# Design review: a minibinder for ribosomal protein uL23

A phenylalanine closes the target sequence, directly after another, giving this binding site an aromatic tail. The site also includes an extended stretch with accessible backbone groups and a helix ending in histidine, leucine and phenylalanine. The target is large ribosomal subunit protein uL23 from Rhodopirellula baltica, and the binder is a 75-residue minibinder that meets it with two helices and an N-terminal loop.

Target sequence: MSAIQPPKPVERKIELEPHQILLKPLVTEKGVHRATRNNQYAFQIHRDATKLDVKKAVEHLFDVKVLKVRTQTRKGKARRFKYKIGRTSDWKKAIVSLHEDHRIDFF

Starting binder: QEYDEYGLSAASRERIRQGREEFQRRTREAVERARREGARNLRARRQEIVDRYMGAFMAMVRQVYEARRRALEQQ

The two are predicted to dock like this:
């Protein structure tokens, strides 16, 4: 009787929490144009985040409706560190398209 | 007590909503101040401003989820 694991109070398919999924917004020159003209927003995201993870995280954090998510994996950059050259970690980018009635106010 | 798909109470979701609004307000104000002051590279300055306030917002969201996790560990 004593070895019964407690039931999981939340049995969800989501393995990552929203703050672990969305790392930072990318507001480069291209990113600002994309947001202003096309209602599309770029984020650096967790390497293991899926398109669905990103959609739910953006909807949860920003209270907006997401229509589409595209993801890209980007190679880390070569960096000098002390006595040798290393690479920064590979990272993942997502481009999130919102419903036309919704916007994220970064600016 | 109702919980969403992330296991957050309504109170916790309201804290996140309020934090989001504060992040957006502070970011907008800082960008506008930089514009008024004639910042040369407003887009680079915008990235700095967004990183600062988004970082603070995400830190608050992290604290909400860590508190939830600690509560589950005490059961």

All structures and effects on binding here are a prediction model's presumably reasonable guesses, and none is measured. Each trial makes replacements in the parent, meaning the best design up to that point, and is judged against it.

## The target's E17–H19 patch and the end of its helix

Trial 1. When Y65F is introduced into the starting binder, predicted binding improves. Binder Y65, on helix 2, lies against target E17, P18 and H19 and hydrogen-bonds to target H60. Phenylalanine keeps the ring contacts and gives up the hydrogen bond. The ring seems to be the useful part, and the hydroxyl may not repay the cost of taking it out of water. Y65F is carried forward.

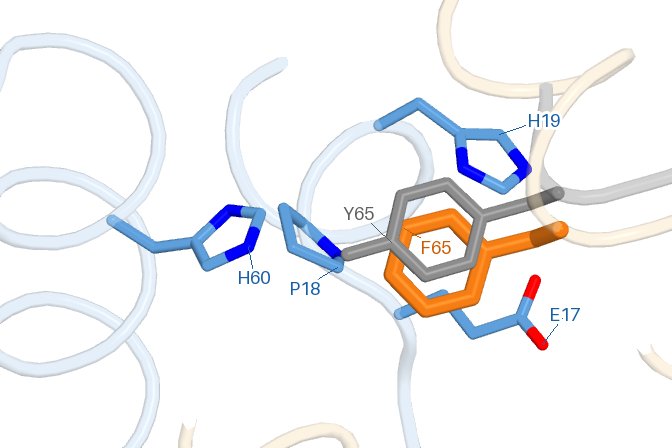
Y65F, with the old side chain in gray, the new one in orange, and target E17, P18, H19 and H60 in blue. The close-ups each come from a single predicted structure, whose polar contacts are dashed; only those that persist from model to model count as bonds in the text.

Trial 2. For the R20I+Q24Y variant, we'd expect weaker binding than the parent's. Both positions are on helix 1. Isoleucine still touches target F62 but cannot make arginine's hydrogen bond to the backbone of target L61. Tyrosine stays against target D105 and reaches I104, but drops glutamine's bond to the D105 backbone. Binder Y6 also leaves target I14. The missing hydrogen bonds are a plausible cause, though this trial cannot separate the two replacements.

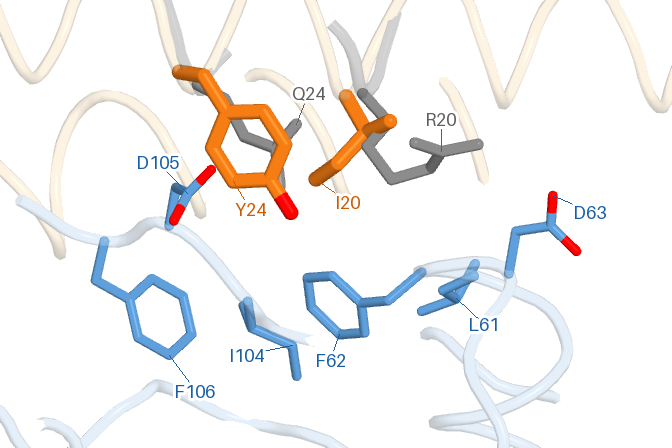
R20I+Q24Y beside target L61, F62, D63, I104, D105 and F106.

Trial 3. R43E+F65Y leaves modelled target engagement comparable to the parent's. On helix 2, glutamate keeps arginine's contact with target E29, hydrogen-bonds to that residue's backbone and also touches target T28. The restored tyrosine regains its bond to target H60, while binder Y6 loses target I14. Since F65Y undoes an earlier gain, R43E may be compensating, but it is not tested alone. The parent is kept.

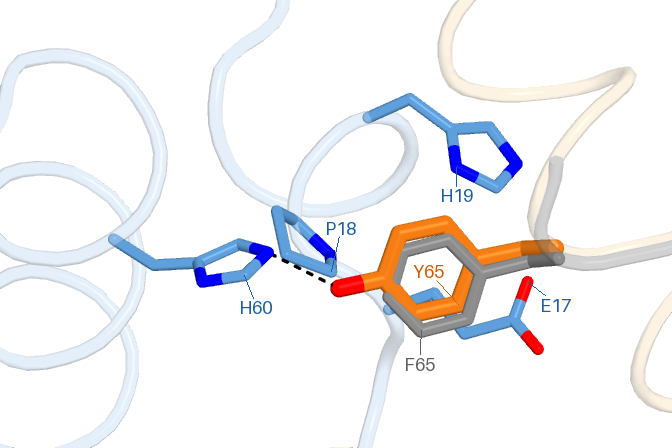
F65Y with target E17, P18, H19 and H60.

## Around target V27 and the aromatic tail

Trial 4. As for V50F, the binder is predicted to end up binding worse. Binder V50, on helix 2, rests against target P25 and V27. Phenylalanine keeps V27 and reaches the target's F106 and F107, but lets go of P25. Binder Y6 also gains a hydrogen bond to the backbone of target A57. The compact fit beside the proline appears to be worth more than these additions, and valine stays.

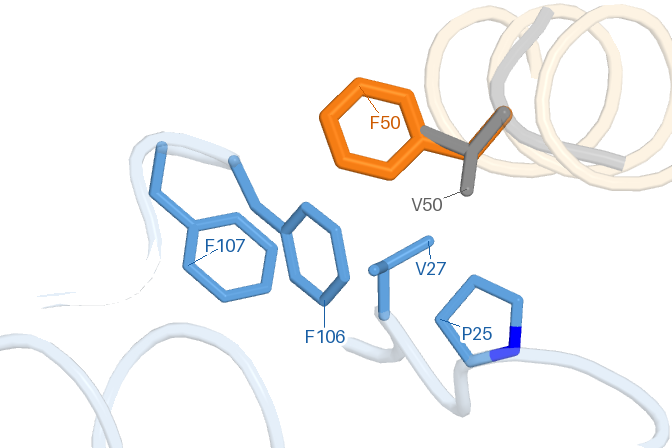
V50F among target P25, V27, F106 and F107.

Trial 5. If you make R46I+L72A, both on helix 2, computed binding goes up. Binder R46 forms a salt bridge with target E29 and touches target V32 and F107. Isoleucine gives up the salt bridge, keeps the nonpolar contacts and adds target V27. Binder L72 has no steady partner, and alanine only grazes target P6. Elsewhere, binder Y6 and R35 gain hydrogen bonds to the backbones of target A57 and V32, respectively, although R35 also nears the like-charged target R37.

A branched hydrocarbon suits a patch of valines and phenylalanine, so R46I is a plausible source of the gain, but the trial does not isolate it. Both replacements are carried forward.

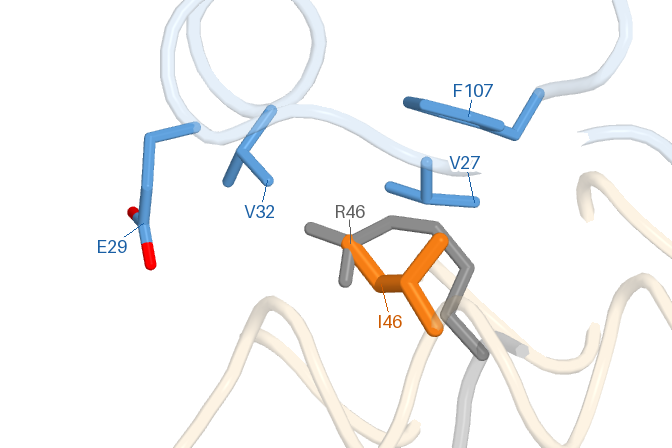
R46I with target V27, E29, V32 and F107.

Trial 6. When I46R+F65Y is introduced into the parent, predicted binding declines sharply. Arginine retains target F107 but loses V27 and V32, while tyrosine again bonds to target H60. Binder D4 loses its own bond to that histidine, binder Y6 its bond to target A57, and binder V31 its contact with target F107. A new bond from binder Q47 to the backbone of target T28 does not make up for this. Both reversals put polar groups back at apparently hydrophobic positions, and they may share the blame. Neither is kept.

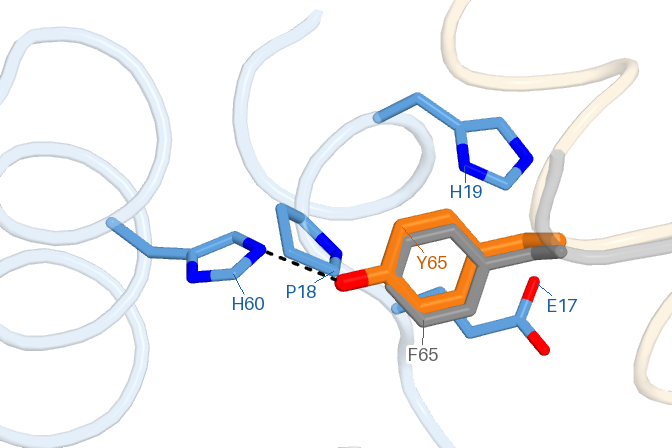
F65Y next to target E17, P18, H19 and H60.

## The target's N-terminal stretch and its H19–L61 surface

Trial 7. For the Y3W variant, we'd expect binding to be weaker than the parent's. In the binder's opening loop, Y3 lies against target P6 and P7, a common pairing of aromatic and proline rings. Tryptophan finds no steady contact, perhaps because the larger ring cannot settle in the same place. Binder V50 also loses target V27. Tyrosine stays.

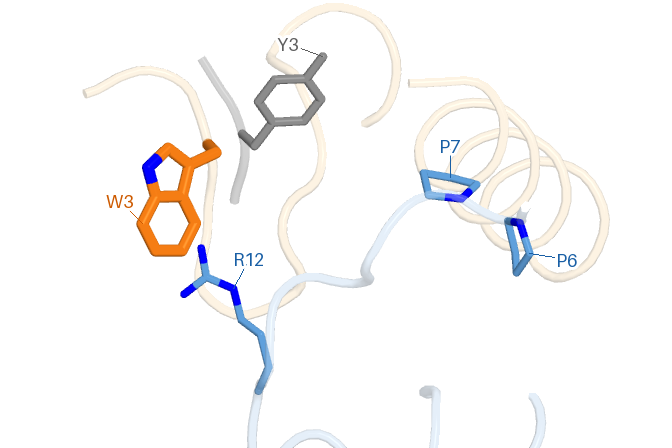
Y3W with target P6, P7 and R12.

Trial 8. The modelled effect of V61L is reduced target engagement. At this helix 2 position, valine and leucine both touch target H19 and L61. The difference shows in the neighbours: binder M54 loses target F62, and binder M58 loses target L61. The longer side chain may hold this part of the helix away from the surface, and it is not adopted.

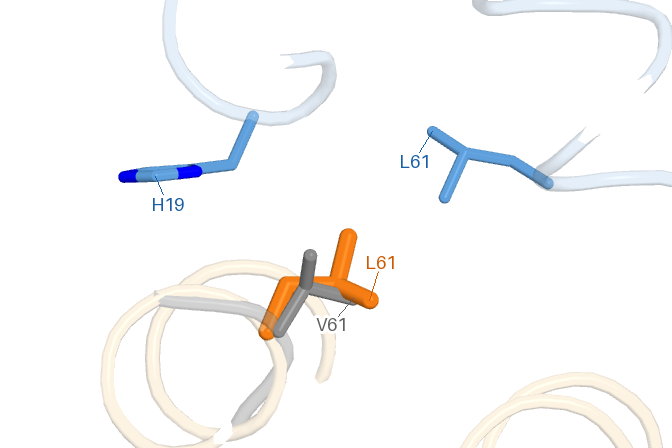
Binder replacement V61L with target H19 and L61.

Trial 9. As for Q75S, the binder is expected to bind about as well as before. Its last residue touches target Q5 as glutamine and has no lasting contact as serine. A contact between two chain ends probably contributes little, and the parent is unchanged.

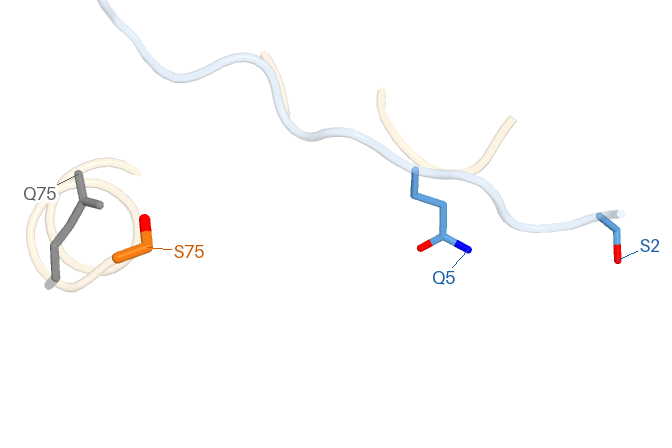
Q75S with target S2 and Q5.

## The target's aromatic side chains and their neighbours

Trial 10. If you make T27Y on helix 1, predicted binding goes down. Threonine touches target F106, whereas tyrosine spreads across target D105, F106 and F107 and hydrogen-bonds to the F107 backbone. Binder Q24 and F57 gain contacts too. However, binder R28 and V31 both lose target F107, and binder R35 loses its bond to target V32. The large ring seems to win its contacts by disturbing the existing hold on the tail. Threonine stays.

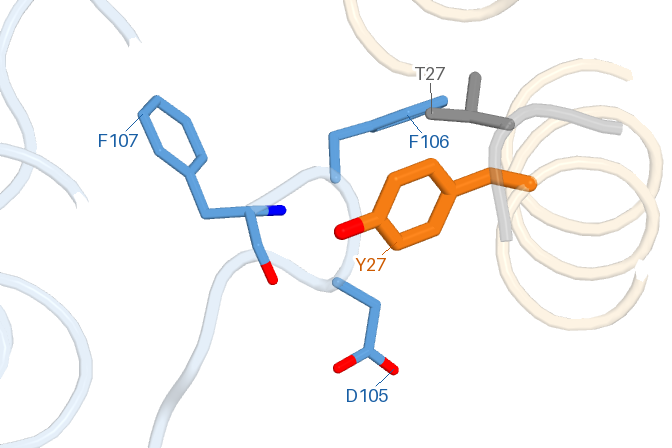
T27Y beside target D105, F106 and F107.

Trial 11. When R20H is introduced into the parent, computed binding declines. Histidine keeps the contact with target F62 but not the hydrogen bond to the backbone of target L61. Binder R35 is no longer close to target R37, which should, if anything, help. Isoleucine lost the same bond in trial 2, suggesting that this position needs arginine's long reach and hydrogen-bond donors. The parent is kept.

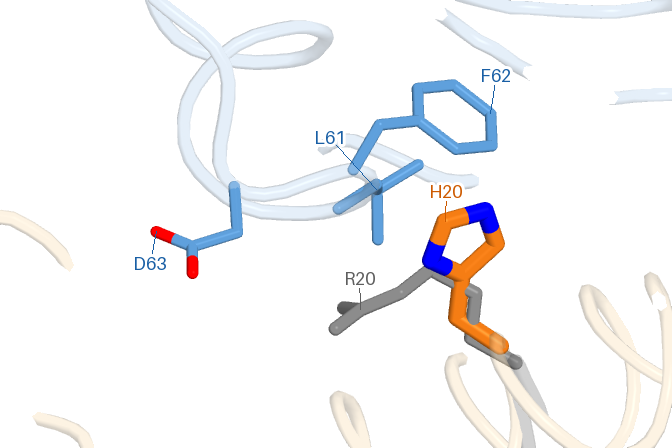
R20H with target L61, F62 and D63.

Trial 12. For the F65L variant, we'd expect weaker binding than the parent's. Leucine touches target E17 but no longer P18 or H19. Binder V61 also loses target H19, binder F23 loses target F106, and binder Y6 loses its bond to target A57. Read with trial 1, this suggests that being nonpolar is not enough, and that the patch favors a broad, flat ring. Phenylalanine stays.

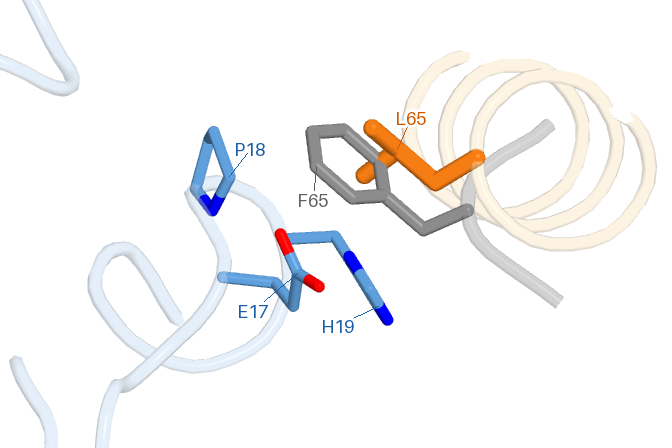
F65L with target E17, P18 and H19.

## Along the target's L22–V32 stretch

Trial 13. With I46V, modelled target engagement is comparable to the parent's. Valine reaches target V27, V32 and F107 just as isoleucine does. Binder R43 loses its salt bridge with target E29, while binder R35 is relieved of its closeness to target R37. Either branched hydrophobic residue appears to serve, and the parent keeps isoleucine.

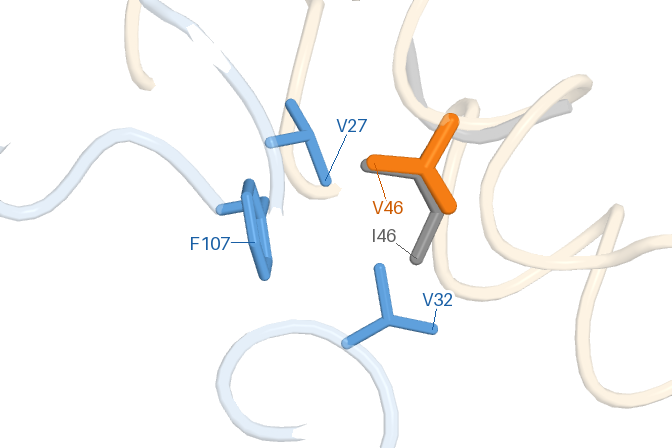
I46V among target V27, V32 and F107.

Trial 14. As for Q47R, the binder ends up with worse predicted binding. On helix 2, glutamine hydrogen-bonds to the backbone of target P25 and V27. Arginine keeps the bond and contact with V27 but loses the bond to P25. Binder R28 also leaves target F107, and binder R35 loses its V32 bond along with its closeness to target R37. An amide can both donate and accept hydrogen bonds, which probably matches this backbone better than arginine's donors alone. Glutamine stays.

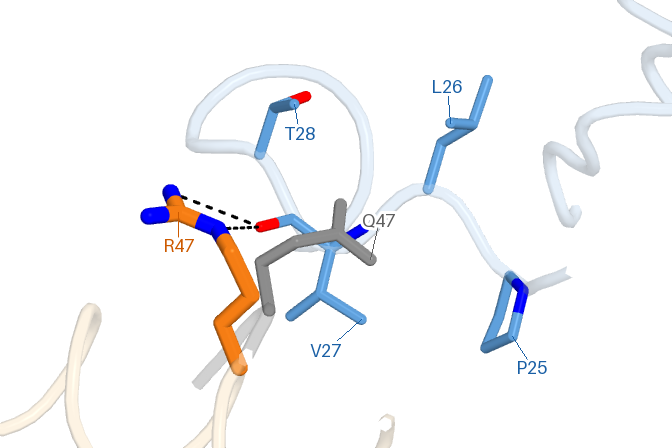
Q47R alongside target P25, L26, V27 and T28.

Trial 15. If you make M54W, predicted binding goes up. In the middle of helix 2, methionine touches target P25, F62 and F106. Tryptophan keeps P25 and F62, exchanges F106 for target L22 and K24, and hydrogen-bonds to the backbone of target L22 and L23. Binder T27 loses target F106, and binder M58 loses target L22 and L61. The indole's wide nonpolar face and NH donor plausibly outweigh those losses at a spot that offers both hydrophobic side chains and backbone carbonyls. M54W is carried forward.

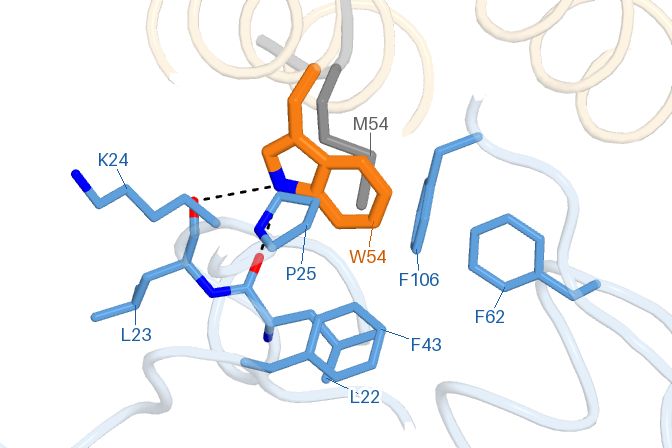
M54W with target L22, L23, K24, P25, F43, F62 and F106.

Trial 16. When D51S is introduced into the parent, computed binding holds steady. Aspartate, on helix 2, forms a salt bridge with target K24, which serine hardly reaches. Meanwhile, binder R13 gains a hydrogen bond and contact with target H60 and a salt bridge with target D63. Either the original bridge matters little or these gains offset its loss. The parent is kept.

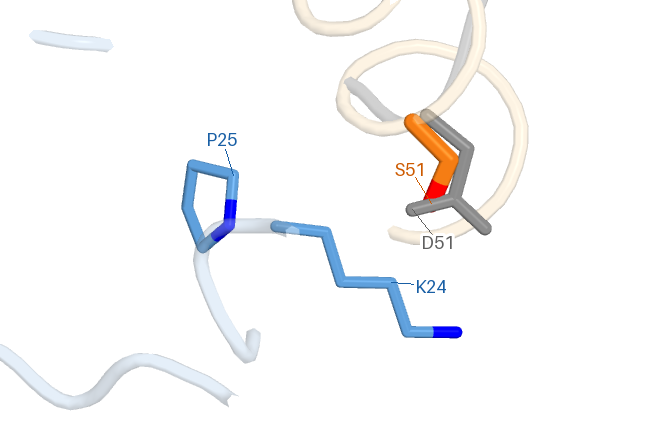
D51S with target K24 and P25.

## The whole interface

The best design comes from trial 15 and carries R46I+M54W+Y65F+L72A. It is predicted to bind far better than the starting binder, and its interface is modelled with confidence.

Final binder: QEYDEYGLSAASRERIRQGREEFQRRTREAVERARREGARNLRARIQEIVDRYWGAFMAMVRQVFEARRRAAEQQ

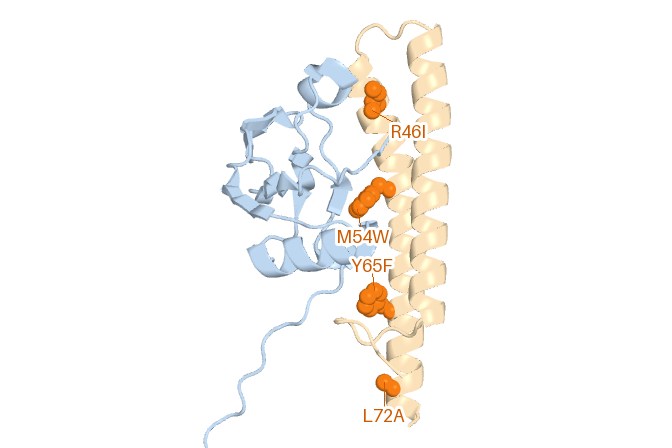
The final complex, with the target in pale blue, the binder in pale orange, and the side chains of R46I+M54W+Y65F+L72A as orange spheres.

The predictions favor a largely hydrophobic face on binder helix 2, with each side chain sized to its patch. That means isoleucine or valine at 46 against target V27, V32 and F107, and compact valines at 50 and 61. It also means tryptophan at 54 between target L22–P25 and F62, and phenylalanine at 65 over target E17 and P18.

The favored polar contacts go to the target's backbone: binder R20 to target L61, binder Q47 to target P25 and V27, and binder W54 to target L22 and L23. In the opening loop, tyrosine is preferred to tryptophan at binder position 3. Binder positions 51 and 75 both tolerate serine.

The predictions disfavor the bulkier residues tried at binder positions 27, 50 and 61, replacements that break the backbone bonds at 20 or 47, and loss of the ring at 65. They weigh most heavily against restoring arginine at 46 together with tyrosine at 65. Added contacts alone are a poor guide on this target, so judge each replacement also by what it and its neighbours give up.